The target is an AMP-binding enzyme C-terminal domain-containing protein from Agaricomycetes.

Target sequence: MYNTGDIGKWREDGSLDHLGRIDDQVKIKGFRVELDGISAAMQSCPAVTGACAVLIGDELIGFYTPSSVDARSVQDAVCRILPWYSVPCKFLPIPALPLTKNGKIDKAELKSIALRQPAGL

Starting binder sequence: SGPSMNEVMYRLIRANGYTPLAAPDVFETAKEEDTEEEIERKFLEAVRKRDPNMSDEEFERFVREMREDIKLFVEHVKEDARRRAQ

Here is the predicted structure of the unmutated complex.
Amino acid sequence: MYNTGDIGKWREDGSLDHLGRIDDQVKIKGFRVELDGISAAMQSCPAVTGACAVLIGDELIGFYTPSSVDARSVQDAVCRILPWYSVPCKFLPIPALPLTKNGKIDKAELKSIALRQPAGL
Amino acid sequence: SGPSMNEVMYRLIRANGYTPLAAPDVFETAKEEDTEEEIERKFLEAVRKRDPNMSDEEFERFVREMREDIKLFVEHVKEDARRRAQ
């Protein structure tokens, strides 16, 4: 089971909520979607070594690596874990996730890549 | 009784990945007085709109193969519209 809710209910500094305040939470047609949760669900697919979901307009796009992993397998993994409204409409394989100079996934570059792609899966 | 909305949608998603984007458009616009046929038409139009590269052959195949799941989706939409009218 992917969804554990809350790791713990602690308030040592008085206000920090571990899962609810740091997630990339977006709203699509009244549905609340957590982008980090989509990325984690894609990574639950065996052989996937990296994943990142982005939102462009109202379209959820899931990028994953390595490109040898079949997009249908990644989609199936997400569908087993997440509610239907959180399932990306496109699953795009790439050879490697682009990184910023700080070693973090470069979401701006991923969005640029997505805008150049034809219709997805 | 019957499959949940998630179960129905997972099967529709496997047939066409744009259904999660199309389905909210239908929920947003469906009214209590809409017939099942009208709701089905709204859904199919939404799928075609969201997936503009879907060929006529792919569309006909989608409708034929997913007939039961589309009917079940329509039933969920009608129930939601009825609740909203309460």

All structures and binding effects described here are computed rather than measured, and they may be mistaken.

Q: What does M9S, in the binder's first helix, do to the starting design?

A: Predicted affinity decreases sharply, and the starting design remains the reference, the best so far. The binder's Met9 lies against the target's Trp84, whereas the serine variant cannot be placed on the target with confidence. Serine is short and polar, so the likely cost is the loss of nonpolar cover for the tryptophan ring.

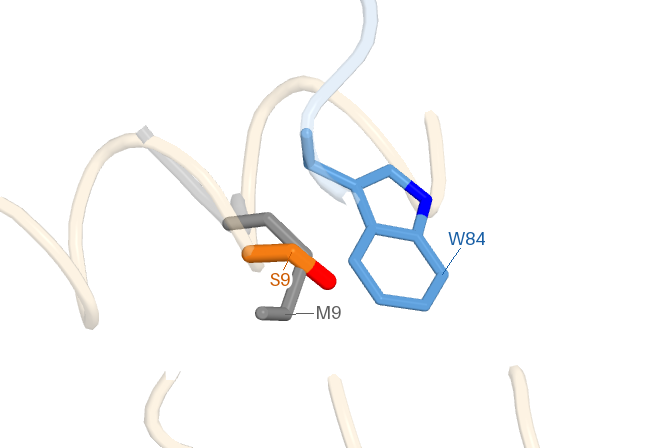
M9S is laid onto the earlier design's pose near the target's Trp84, with the old side chain in gray, the new one in orange and target residues in blue. The close-ups each come from a single predicted structure, whose polar contacts are dashed; the text counts only contacts that most of the models share.

Q: How does G17P fare in the loop after that helix?

A: It gives a better predicted binder and becomes the reference. The binder's Gly17 only grazes the target's Gln75, Pro88 and Cys89, while proline settles against Cys89. Its ring supplies nonpolar surface and restricts the backbone, and either property could account for the gain.

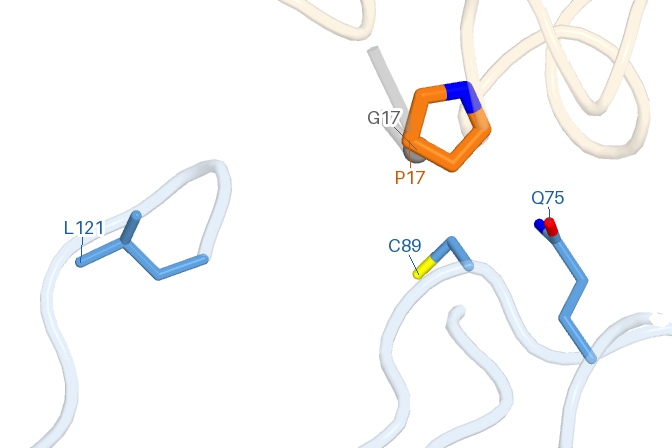
G17P is shown with the target's Gln75, Cys89 and Leu121.

Q: What happens with S4M/P17L, both in binder loops?

A: The variant is far inferior by the score, so Pro17 stays. The binder's Ser4 has no lasting contact to lose, but Pro17 rests on the target's Cys89, and with both replaced no reliable binding pose emerges. Leucine is also nonpolar, which hints that proline's compact shape or rigidity matters, although S4M could share the blame.

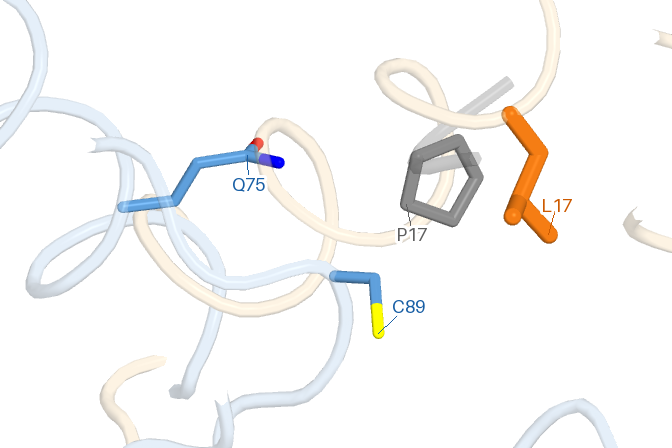
P17L is overlaid on the earlier design's pose beside the target's Gln75 and Cys89.

Q: What is the effect of N53G, in the loop after the binder's third helix?

A: Predicted affinity is essentially unchanged, and the reference stands. The binder's Asn53 brushes the target's Ala119 and Gly120, and glycine makes no consistent contact. That light touch on the target's tail appears to contribute little.

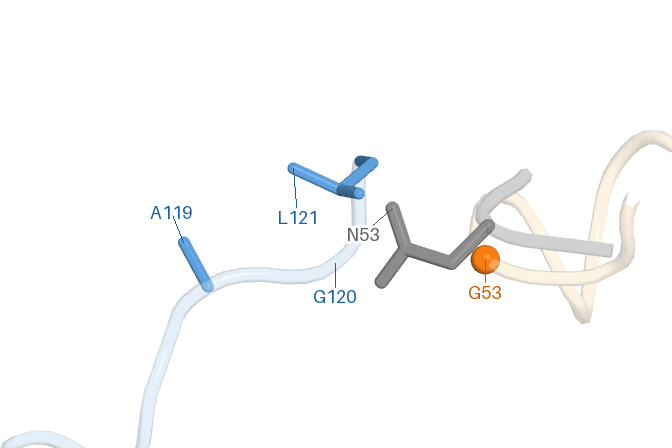
N53G is shown with the target's Ala119, Gly120 and Leu121.

Q: How does I13V/P20W, in the binder's first and second helices, compare?

A: This is a much poorer predicted binder and is set aside. In the reference, the binder's Ile13 presses on the target's Trp84 and Val87, and Pro20 lightly touches the same residues. The variant has no dependable pose. Valine may leave a gap, or tryptophan may crowd the site, and the trial cannot separate these possibilities.

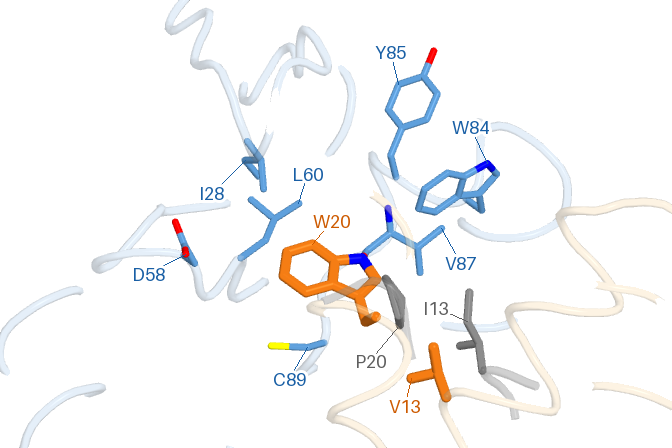
I13V/P20W is shown with the target's Ile28, Asp58, Leu60, Trp84, Tyr85, Val87 and Cys89.

Q: What follows from S4Y/A23L, near the binder's N-terminus and in its second helix?

A: Predicted affinity decreases greatly, and neither substitution is kept. Binder position 4 stays clear of the target, and Leu23 meets the target's Trp84 as Ala23 does. However, the binder's Met5 loses its packing on Trp84, and Asn6 loses its hydrogen bond to that residue's backbone. The bulkier leucine may disturb the fit around the ring, though an effect of Tyr4 cannot be excluded.

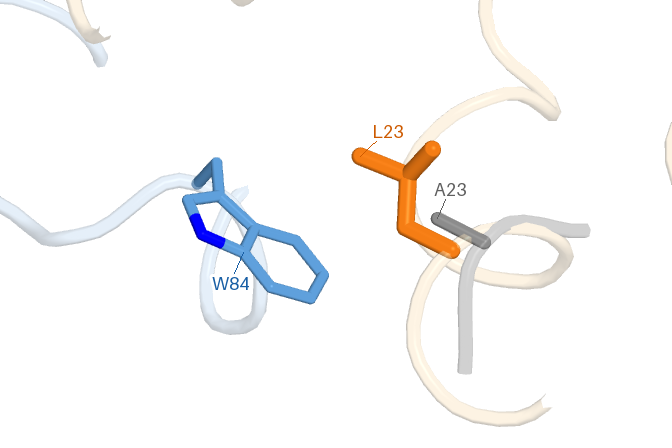
A23L is shown beside the target's Trp84.

Q: What does M5W do in the binder's first helix?

A: It is about level with the reference by the score and is not adopted. Methionine and tryptophan both lie against the target's Trp84, so this position seems to accept different large nonpolar side chains. The binder's Asn6 again loses its hydrogen bond to the Trp84 backbone, which suggests that the bond is dispensable or that the new ring compensates.

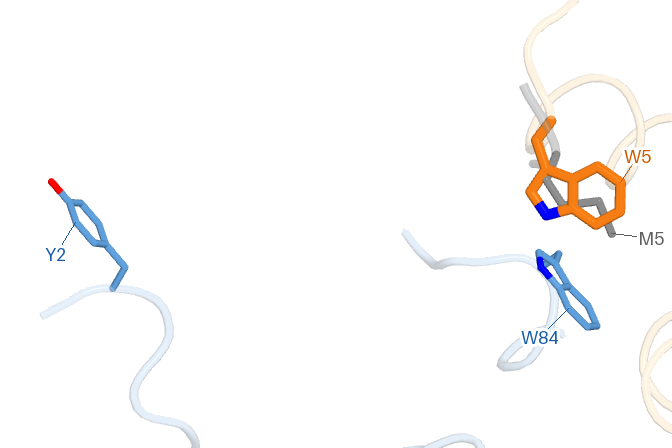
M5W is shown with the target's Tyr2 and Trp84.

Q: How does D25L/H76N, in the binder's second and fourth helices, turn out?

A: The result is a poorer predicted binder, and the reference holds. The binder's Asp25 forms a salt bridge with the target's Lys29, whereas uncharged leucine makes no stable contact. Binder position 76 goes from no regular contact to a faint one with the target's Met1, and the binder's Met5 comes off the target's Trp84. The lost charge pair or the lost packing could contribute, but neither substitution is tested alone.

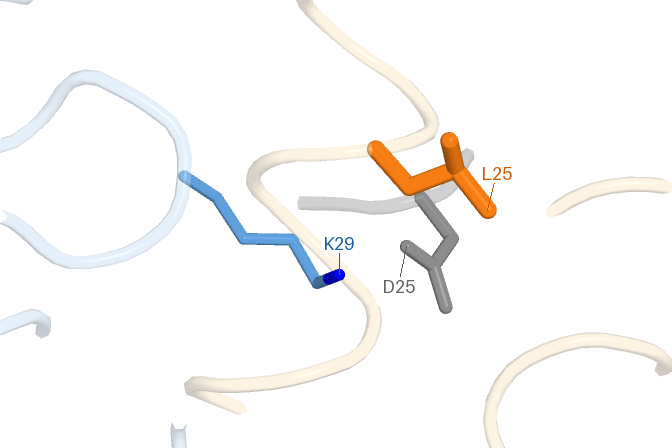
D25L is shown beside the target's Lys29.

Q: What comes of N6Y/P24W, which puts an aromatic residue in each of the binder's first two helices?

A: Predicted affinity decreases, so the pair is dropped. The binder's Asn6 hydrogen-bonds to the backbone of the target's Trp84, and tyrosine trades that bond for packing on Pro83 and Trp84. At binder position 24, tryptophan retains proline's contacts with the target's Lys29, Phe31 and Trp84 and adds Tyr85. The binder's Pro20 also settles onto Trp84. Broader contact does not help here, and the contacts leave the cause unclear.

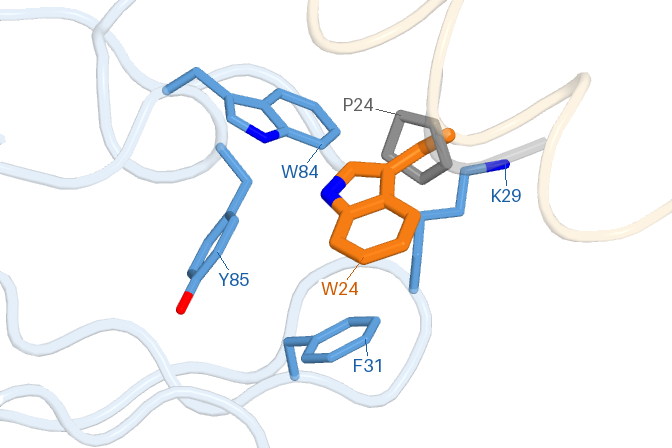
P24W is shown with the target's Lys29, Phe31, Trp84 and Tyr85.

Q: What is the result of E28D in the binder's second helix?

A: There is no appreciable change in predicted affinity, and Glu28 stays. The binder's glutamate leans on the target's Lys29, while aspartate, equally charged but shorter, only just reaches it. This packing seems to matter little.

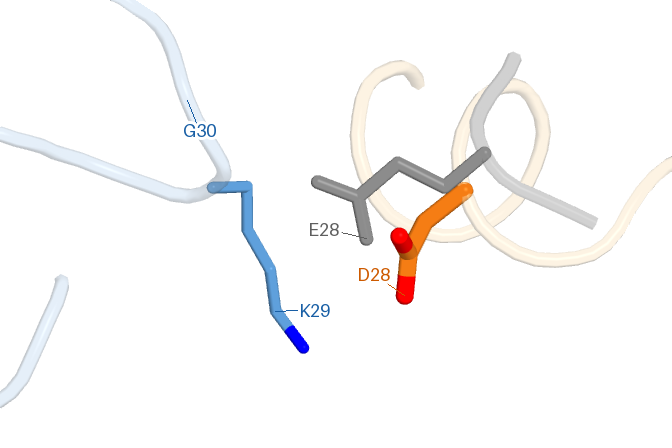
E28D is shown with the target's Lys29 and Gly30.

Q: How does Y10N/P52K perform, in the binder's first helix and a later loop?

A: It is superior by the score, and both substitutions enter the reference. The binder's Tyr10 hydrogen-bonds to the backbones of the target's Cys79 and Leu82 and packs against Cys79 and Trp84. Asparagine keeps only the bond and packing with Cys79. Binder position 52 has no persistent target contact as either proline or lysine. A smaller polar residue might let the helix seat more comfortably, but the contacts do not explain the gain, and neither substitution can take sole credit.

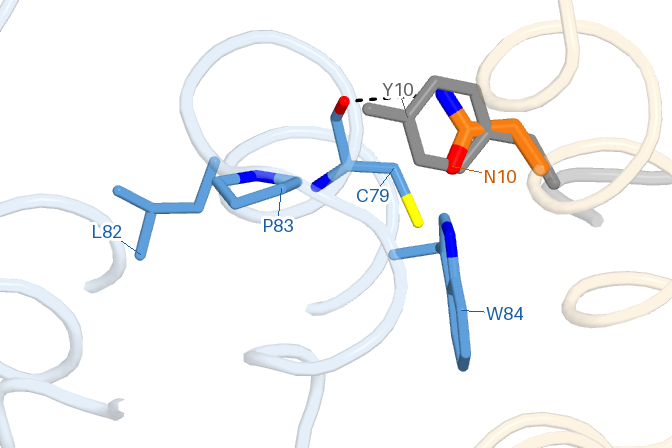
Y10N is shown with the target's Cys79, Leu82, Pro83 and Trp84.

Q: What does L21P do in the binder's second helix?

A: It yields a comparable predicted binder and is not carried forward. The binder's Leu21 rests on the target's Glu59, and proline touches both Glu59 and Cys89. The binder's Arg50 gains a salt bridge with Glu59, while its Asp25 moves near the target's similarly charged Asp58. These shifts may offset each other. Proline is probably tolerated because the position lies near the start of the helix.

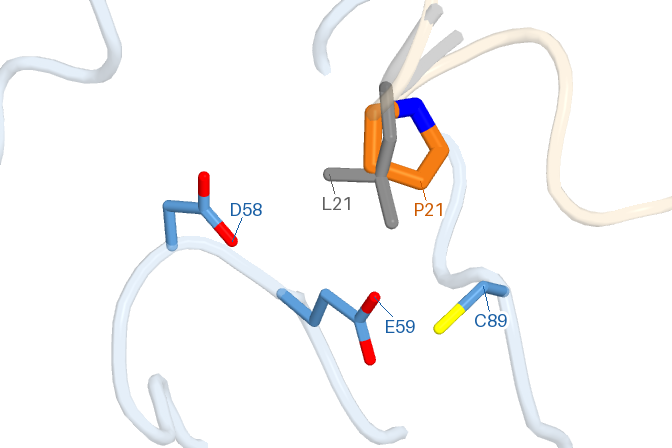
L21P is shown with the target's Asp58, Glu59 and Cys89.

Q: What happens when P24K is made in the same helix?

A: Predicted affinity increases, making this the new reference. The binder's Pro24 contacts the target's Lys29, Phe31 and Trp84. Lysine keeps these, extends to Ile28 and Tyr85, and hydrogen-bonds to the Tyr85 backbone. The binder's Glu28 also gains packing and a salt bridge with the target's Lys29, although its Asp25 approaches the target's negative Asp58. Lysine's hydrocarbon stem plausibly suits this largely nonpolar patch, reaching farther than proline without the bulk of tryptophan.

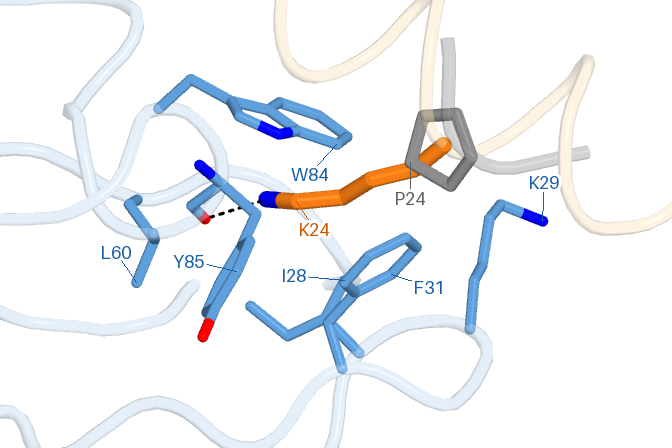
P24K is shown with the target's Ile28, Lys29, Phe31, Leu60, Trp84 and Tyr85.

Q: What is the effect of R50Q in the binder's third helix?

A: The variant roughly ties by the score, so Arg50 remains. The binder's arginine forms a salt bridge with the target's Asp58 but also lies near its positive Lys29. Neutral glutamine gives up attraction and repulsion together, perhaps an even trade, and only skims the target's Glu59. The binder's Leu21 shifts from Glu59 to Lys29, and its Asp25 is no longer close to Asp58.

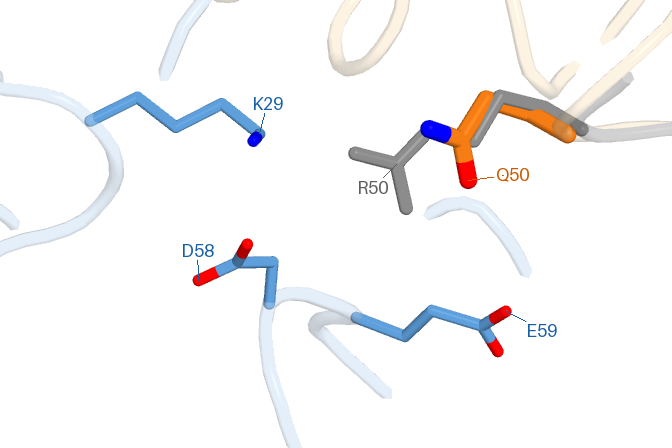
R50Q is shown with the target's Lys29, Asp58 and Glu59.

Q: How does D25E/E28M, in the binder's second helix, fare?

A: Predicted affinity holds about steady, and the reference is retained. The binder's Asp25 and Glu28 each form a salt bridge with the target's Lys29. Their replacements still lie against that lysine but lose the bridges, and Glu25 remains near the target's Asp58. The binder's Pro20 and Leu21 also lose their packing on the target's Trp84 and Glu59, respectively. The charge pairs therefore look dispensable here, so a lost salt bridge alone may not explain D25L/H76N.

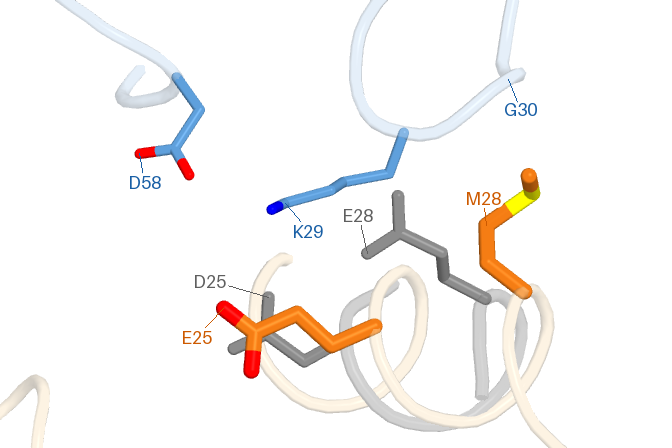
D25E/E28M is shown with the target's Lys29, Gly30 and Asp58.

Q: What does K24I/E36D do, in the binder's second and third helices?

A: It makes a similar predicted binder and is not kept. Like lysine, the binder's Ile24 contacts the target's Ile28, Lys29, Phe31, Trp84 and Tyr85, but it cannot make the hydrogen bond to the Tyr85 backbone. The binder's Glu28 loses its salt bridge with Lys29, and binder position 36 stays off the target with either acid. This suggests that position 24 contributes more through packing than through charge or hydrogen bonding.

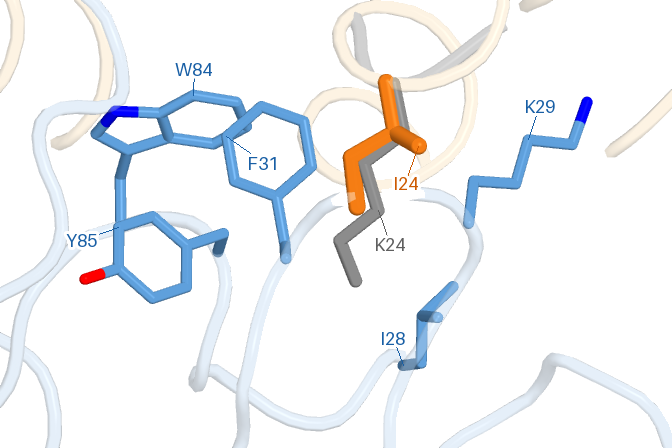
K24I is shown with the old binder laid onto the new pose, beside the target's Ile28, Lys29, Phe31, Trp84 and Tyr85.

The best design overall carries Y10N/G17P/P24K/P52K. It is a far better predicted binder than the starting design, and its interface is modelled with confidence.

Final binder sequence: SGPSMNEVMNRLIRANPYTPLAAKDVFETAKEEDTEEEIERKFLEAVRKRDKNMSDEEFERFVREMREDIKLFVEHVKEDARRRAQ

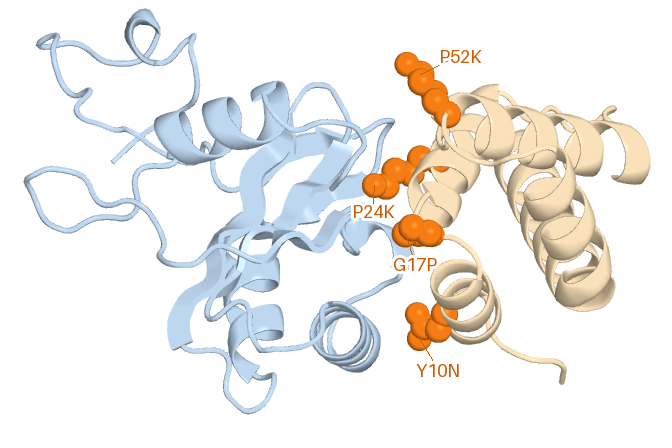
The whole final complex is shown with the target in pale blue, the binder in pale orange and the side chains that differ from the start as orange spheres.

The predictions favor a close nonpolar fit around the target's Trp84, supplied by the binder's Met5, Met9, Ile13, Pro20, Ala23 and Phe27. Position 9 prefers methionine to small, polar serine, while position 5 also accepts tryptophan. Binder position 24 favors lysine or isoleucine, which spread across the target's Ile28, Lys29, Phe31, Trp84 and Tyr85. Proline is favored at binder position 17, against the target's Cys89, and asparagine at position 10 suits the target's Cys79, though it is tested only together with P52K.

The binder's Asn6, Arg14 and Tyr18 complete the interface at the target's Trp84 backbone, Asp76 and Cys89, respectively. The salt bridges from binder positions 25, 28 and 50 to the target's Lys29 and Asp58 appear more negotiable. The predictions argue against shrinking Met9 and, less certainly because these substitutions come in pairs, against shortening Ile13, replacing Pro17 with leucine, putting leucine at position 25, or adding large side chains at positions 6, 20 and 23 or tryptophan at 24.